# Mutations in a minibinder against a Bacteroidaceae S26 family signal peptidase

The binder covers a surface of strands and loops on an S26 family signal peptidase from Bacteroidaceae, where exposed hydrophobic side chains lie among arginines and lysines. All structures and binding outcomes here are computed, not measured.

Target sequence, possibly one domain of the protein: MRKIPNELFFSRVEAEIAGGRPVRFRLKGWSMFPLLRDGRDEVVLYPCTEDELQPMDVVLFRYNGRHVLHRIIRREGTRLYIRGDGSFVAREQCTVADVVGKVRFVIRPSGKVLSVSSRRWRLPGMLWNRMGIFRNPLLRILRCLAG

Starting 75-residue minibinder: QEYDDVHPLGFKGKGDEAWRKYQSMDPDSREGLRFAYEQSAEELRIMVKNAEDDETRAEAEKYAREYEALAAALQ

Here is the predicted structure of the unmutated complex.
Amino acid sequence: MRKIPNELFFSRVEAEIAGGRPVRFRLKGWSMFPLLRDGRDEVVLYPCTEDELQPMDVVLFRYNGRHVLHRIIRREGTRLYIRGDGSFVAREQCTVADVVGKVRFVIRPSGKVLSVSSRRWRLPGMLWNRMGIFRNPLLRILRCLAG
Amino acid sequence: QEYDDVHPLGFKGKGDEAWRKYQSMDPDSREGLRFAYEQSAEELRIMVKNAEDDETRAEAEKYAREYEALAAALQ
Repeated sequence: MRKIPNELFFSRVEAEIAGGRPVRFRLKGWSMFPLLRDGRDEVVLYPCTEDELQPMDVVLFRYNGRHVLHRIIRREGTRLYIRGDGSFVAREQCTVADVVGKVRFVIRPSGKVLSVSSRRWRLPGMLWNRMGIFRNPLLRILRCLAG
Repeated sequence: QEYDDVHPLGFKGKGDEAWRKYQSMDPDSREGLRFAYEQSAEELRIMVKNAEDDETRAEAEKYAREYEALAAALQ
């Protein structure tokens, strides 16, 4: 498996998405833990139109000179409020124009595939993002157990 | 700029501008694009086989058919 700089990798992702083709890549980092696991899960990213973007979608977007894969928490017109599932405090704001594509499928290490439209994906995501004050303590525990 | 901000051929969008640019492409470039769509469709058919549940299978099959139709339209 060939390794390339992040900038080059994401420029290739942008080109494929612009050509209308899905892109499959493995997640790096903990910012979408616990629903997507570092080094284990892969995502399939699809082109999307700006009007398709809605809360709970996981999107790749441009942010401060980088590319970030996080969840849309709320949308107001063209403004998106975004947070990683594994982020304690950090949040992002961007516009719909900053979004490269959205995740449609997750691929587990077993090879099994799950659509983000499936209840098996949606229900845990909704539960996680509605935990209120319990989210961050649980996230701390889960990170400790996974590490 | 050849690709603005929306993929016109593969999803909900209407790709009049991209479609016109496709129509002006040389034959080798068209063949390359057609082949890429065929590969995407084949990958999606593998995903159908490996789907965890019926909702996933149905969605993967929907996208596979869309890319198969795109490849067929470029012949």

Initially, the binder's second and third helices meet target Pro22, Tyr46 and Phe105, while the loop between them runs alongside target Val113. Each design mutates the binder and is compared with the baseline, the best design up to that point.

1. Model output for N50D: greatly impaired binding to the target. Asn50, at the end of helix 2, forms a backbone hydrogen bond with target Val113, and the variant cannot be placed reliably. Aspartate has the same backbone, so this contact does not explain the loss.

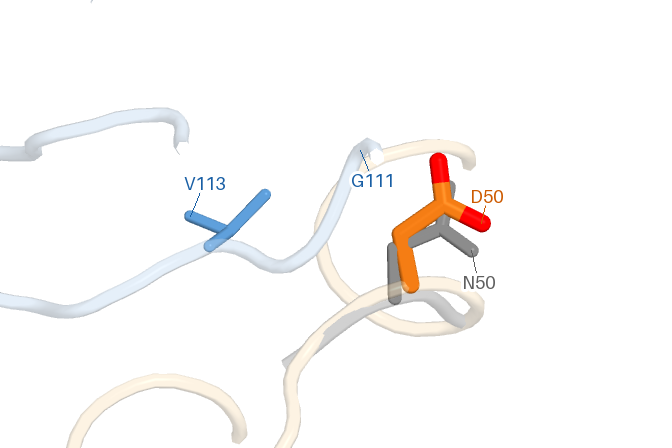
N50D near target Gly111 and Val113, with the variant overlaid on the earlier pose (old side chain gray, new one orange, target residues blue). Dashes in these pictures mark polar contacts in a single prediction; a bond that most other predictions lack is treated as absent in the text.

2. In the M47I variant, the binder's predicted hold on the target is much weaker. Met47, in helix 2, rests against target Phe105 and Val113, whereas the variant finds no dependable binding position. Isoleucine is also hydrophobic, but its shorter, branched side chain may lack the reach and flexibility needed here.

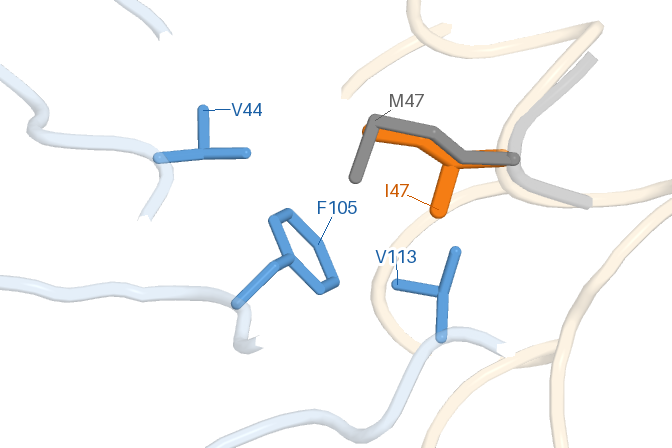
M47I with target Val44, Phe105 and Val113.

3. Binding-wise, the S40A/A51I variant is predicted to be impaired. Position 40, in helix 2, loses contact with target Pro22, while loop residue Ile51 engages target Val113 more fully than alanine does. The binder shifts, and its Asn50 and Glu52 lose their backbone hydrogen bonds to Val113. The added hydrophobic contact apparently does not compensate.

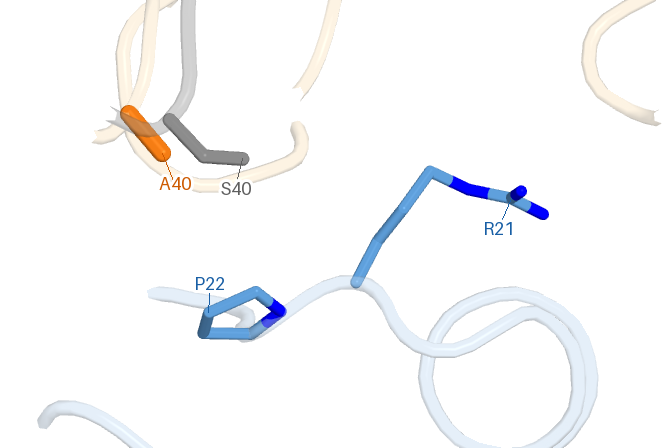
S40A with target Arg21 and Pro22.

4. For H7I/S40T/E52D, modelled binding is essentially unaltered. Loop residue Ile7 lacks histidine's hydrogen bond to target Gly20, and Thr40 still touches target Pro22. Asp52 keeps the backbone bond to target Val113, trading packing against Val113 and Leu114 for a salt bridge with target Arg120. Gains and losses may cancel, and the baseline stays.

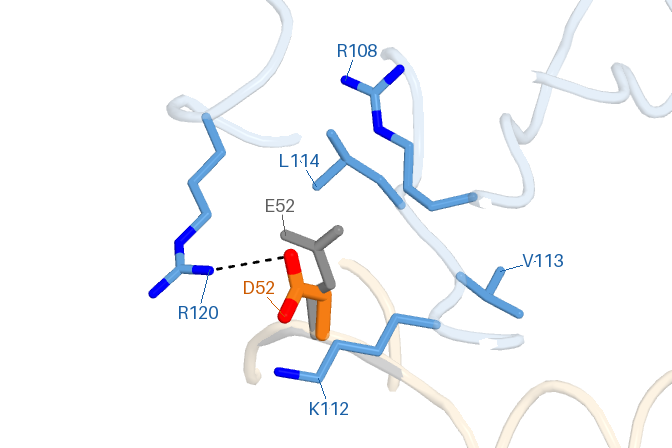
E52D with target Arg108, Lys112, Val113, Leu114 and Arg120.

5. With F11Q/E59Q/Y63W, the expected hold on the target is far weaker. In the baseline, loop residue Phe11 only grazes target Gly20. In helix 3, Glu59 forms a salt bridge with target Arg104, and Tyr63 lies against target Tyr46 and Phe105. The variant has no reliable placement. Lost charge at 59 or added bulk at 63 could be responsible, but neither is isolated.

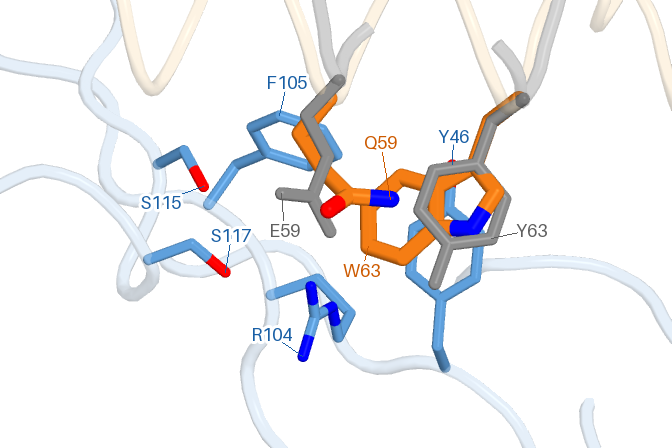
Y63W and E59Q, overlaid on the earlier pose, with target Tyr46, Arg104, Phe105 and Ser115.

6. In binding terms, the D4P variant is predicted to be improved, and it becomes the baseline. Neither residue at this N-terminal loop position touches the target consistently, and binder Tyr67 loses its packing against target Gly20. The contacts do not explain the gain, though proline may stiffen the loop.

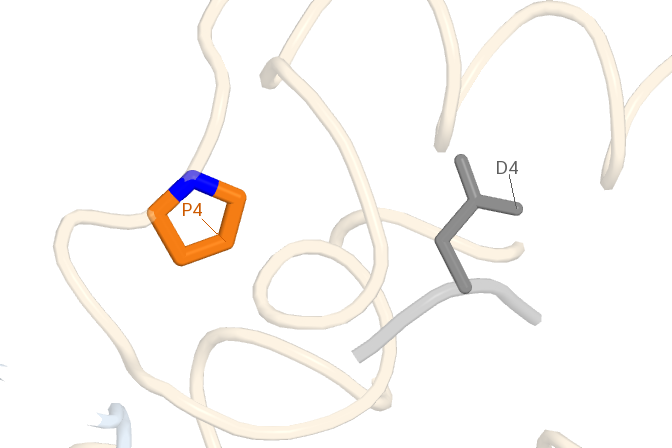
D4P, with the old binder overlaid on the new pose and no target residue close enough to draw.

7. Model output for E59D/Y63N: improved binding. Asp59 forms a salt bridge with target Arg104, which Glu59 lacks in the current baseline, and adds a hydrogen bond to target Ser115. Asn63 gives up tyrosine's contacts with target Arg104 and Phe105 but hydrogen-bonds to target Tyr46. Shorter polar side chains may fit this face better, although their contributions cannot be separated. Both mutations carry forward.

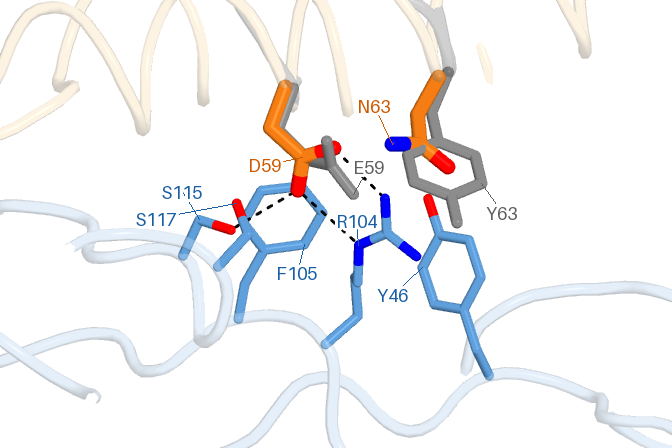
E59D and Y63N with target Tyr46, Arg104, Phe105 and Ser115.

8. The F11Y/T56Y variant has a much weaker predicted hold, and its position on the target is uncertain. Phe11 makes no lasting contact, whereas Thr56, in helix 3, nestles against target Val113, Leu114 and Ser115 and hydrogen-bonds to the Ser115 backbone. A tyrosine ring may be too large there, but an effect of F11Y cannot be excluded.

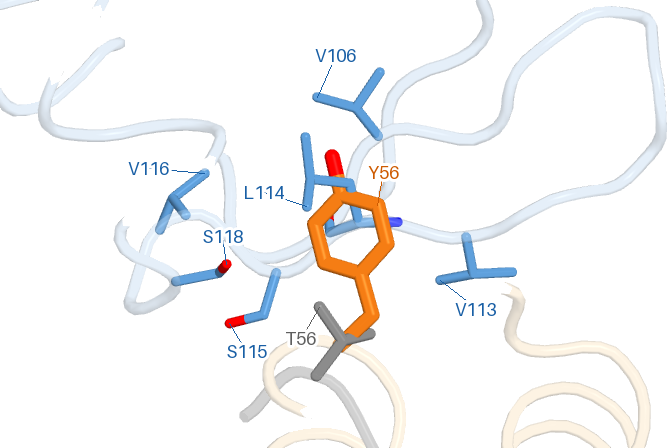
T56Y, overlaid on the earlier pose, with target Val113, Leu114, Ser115 and Ser118.

9. Binding-wise, E2D/N50D/L70K is computed to be improved, and it becomes the baseline. Asp2 gains contact with target Lys3, Asp50 keeps the backbone bond to target Val113, and position 70, in helix 3, remains clear of the target. The binder shifts, bringing its Val6 against target Phe9, Arg12 and Val13, while its Tyr37 and Tyr67 lose hydrogen bonds to target Gly19 and Gly20, respectively. No mutation can be credited alone, but the contrast with design 1 suggests that the effect of N50D depends on the surrounding sequence.

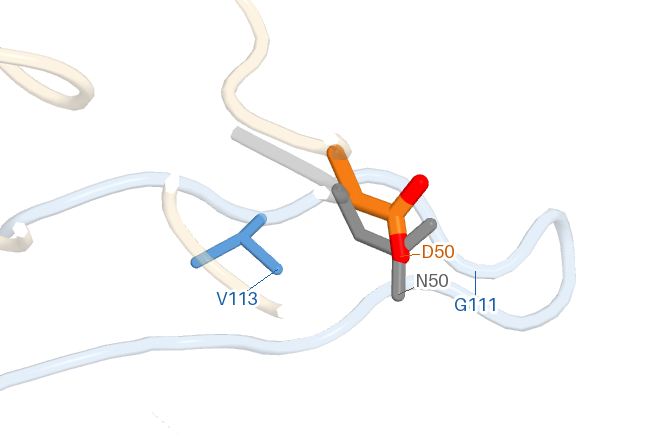
N50D with target Gly111 and Val113.

10. For L9A/E52D, the model predicts greatly impaired binding. Loop residue Leu9 forms a backbone hydrogen bond with target Pro22 and contacts Pro22 and Val44; alanine loses these and merely brushes target Arg21. Asp52 swaps a salt bridge with target Arg108 for bridges with Lys112 and Arg120. Binder Pro27, Asp28 and Leu33 also release Arg21. Since E52D is tolerated in design 4, L9A is the likelier cause, though the backgrounds differ.

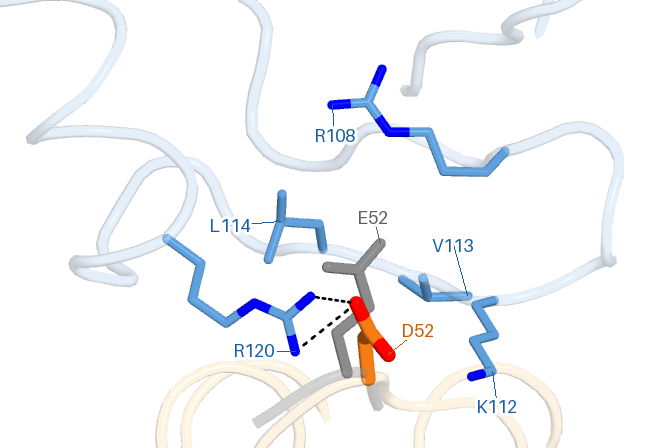
E52D with target Arg108, Lys112, Val113, Leu114 and Arg120.

11. In the D50Q variant, the modelled hold on the target is about the same, and the baseline keeps Asp50. Glutamine preserves the backbone hydrogen bond with target Val113, suggesting that a negative charge is unnecessary here.

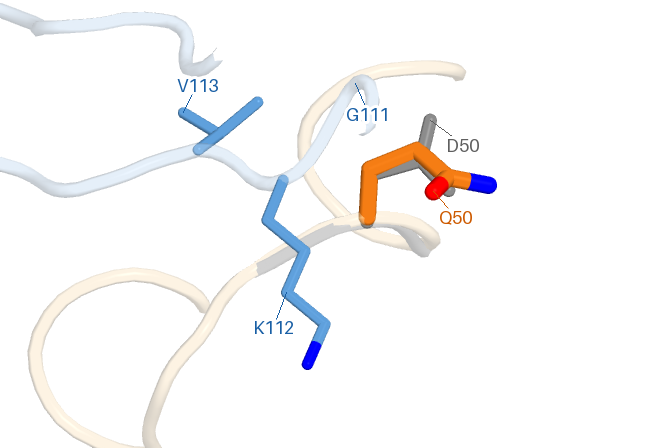
D50Q with target Gly111, Lys112 and Val113.

12. Predicted binding of the Q1E/L9Y/T56Q variant is severely impaired. In the baseline, Gln1 touches target Lys28, Leu9 sits against target Pro22 and Val44, and Thr56 bonds to the target Ser115 backbone. The variant cannot be positioned with confidence. Larger side chains at 9 or 56 may crowd the interface, but this design cannot distinguish the causes.

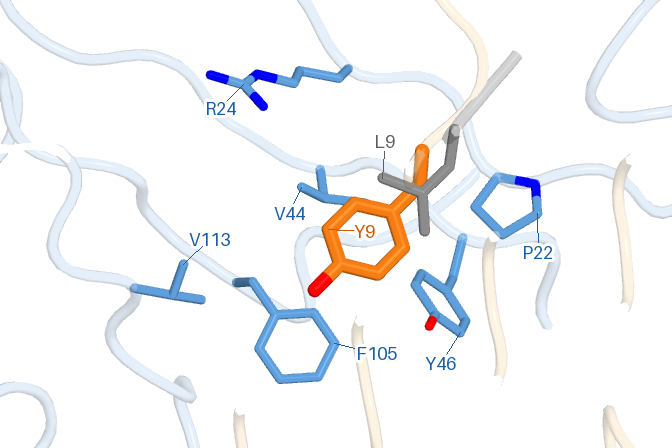
L9Y with target Pro22, Arg24, Val44 and Tyr46.

13. Model output for L9Y alone: greatly impaired binding. Tyr9 keeps leucine's contacts and adds target Val23 and Arg24. However, binder Asp28 and Leu33 lose target Arg21, and binder Tyr67 leaves target Tyr46. The larger ring seems to gain local contact at the expense of the wider fit, and could by itself account for design 12.

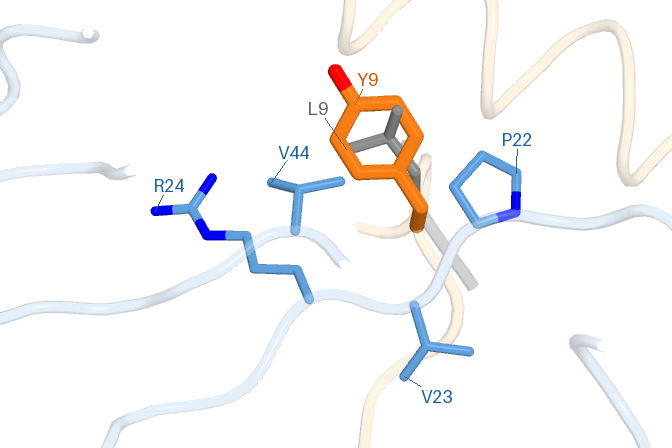
L9Y with target Pro22, Val23, Arg24 and Val44.

14. With E43Q, the expected hold is essentially unchanged, and the baseline stands. Glu43, in helix 2, forms a salt bridge with target Arg24, which neutral glutamine only skims. Binder Leu9 gains contact with Arg24, so the bridge may be either minor or compensated.

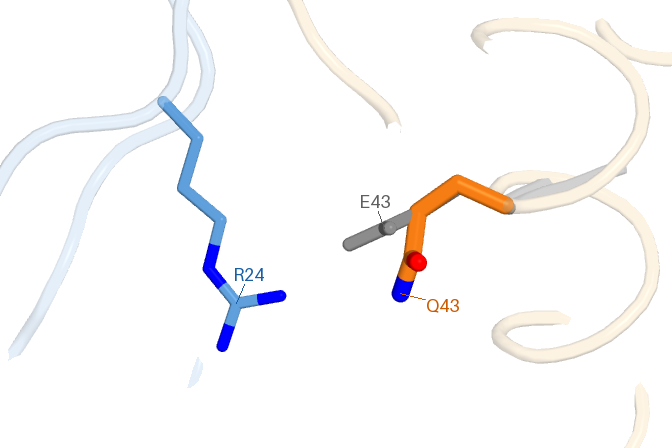
E43Q with target Arg24.

15. Binding-wise, P4E/A60L is computed to be about unchanged, and neither mutation is kept. Glu4, like proline, makes only glancing contact near the target's N-terminus. Leu60, in helix 3, keeps alanine's contact with target Phe105 and adds Val113, while binder Met47 moves from Phe105 to target Ile107. The extra bulk appears to rearrange the packing without net benefit.

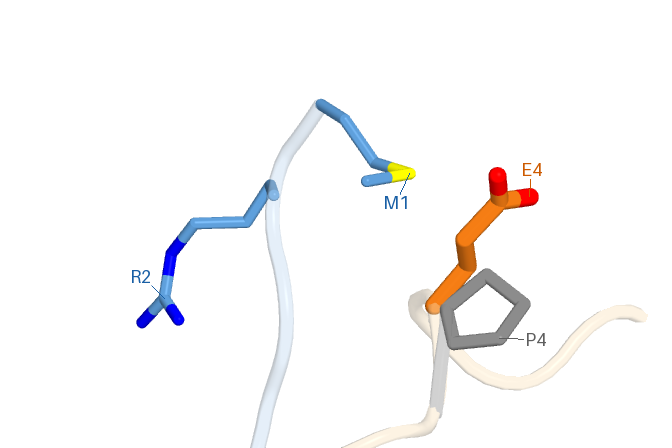
P4E with target Met1 and Arg2.

16. For E55Q/A60P, modelled binding is greatly impaired. Gln55, in helix 3, keeps the hydrogen bond to the target Arg119 backbone but loses the salt bridge. Pro60 still touches target Phe105, yet binder Pro27, Asp28 and Leu33 lose target Arg21. The missing charge, distortion of the helix by proline, or both may be responsible.

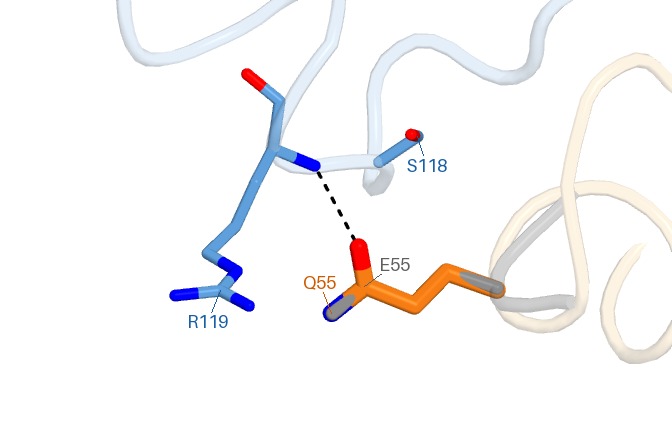
E55Q with target Ser118 and Arg119.

The best overall is design 9, carrying E2D, D4P, N50D, E59D, Y63N and L70K. Its interface is modelled with confidence, and its predicted binding is far better than that of the starting binder.

Final sequence: QDYPDVHPLGFKGKGDEAWRKYQSMDPDSREGLRFAYEQSAEELRIMVKDAEDDETRADAEKNAREYEAKAAALQ

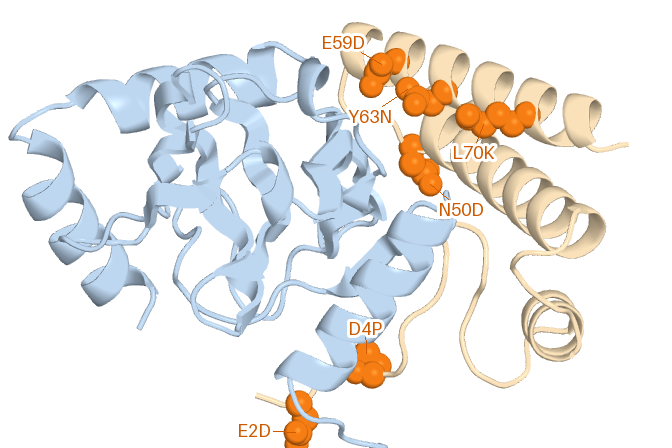
The final complex, with the target pale blue, the binder pale orange and side chains that differ from the start as orange spheres.

The predictions favor a hydrophobic center on target Phe105 and Val113, supplied by binder Leu44, a flexible Met47 and Ala60, where leucine appears tolerated. Binder positions 50 and 52 secure Val113 through their backbones. Leucine at 9 suits target Pro22 and Val44, compact Thr56 fits beside target Ser115, and the short polar pair Asp59 and Asn63 serves target Arg104 and Tyr46. Acidic binder residues at 28, 52, 53 and 55 complement target Arg21, Arg108, Arg120 and Arg119, respectively, while the charge at 43 appears dispensable.

The predictions disfavor isoleucine at 47 and tyrosine at 9. Less certainly, because these changes come only in combination, they disfavor alanine at 9, larger residues at 56 and proline at 60. They also favor preserving the backbone bonds to target Val113 and the contacts around target Arg21, whose loss accompanies weaker modelled binding.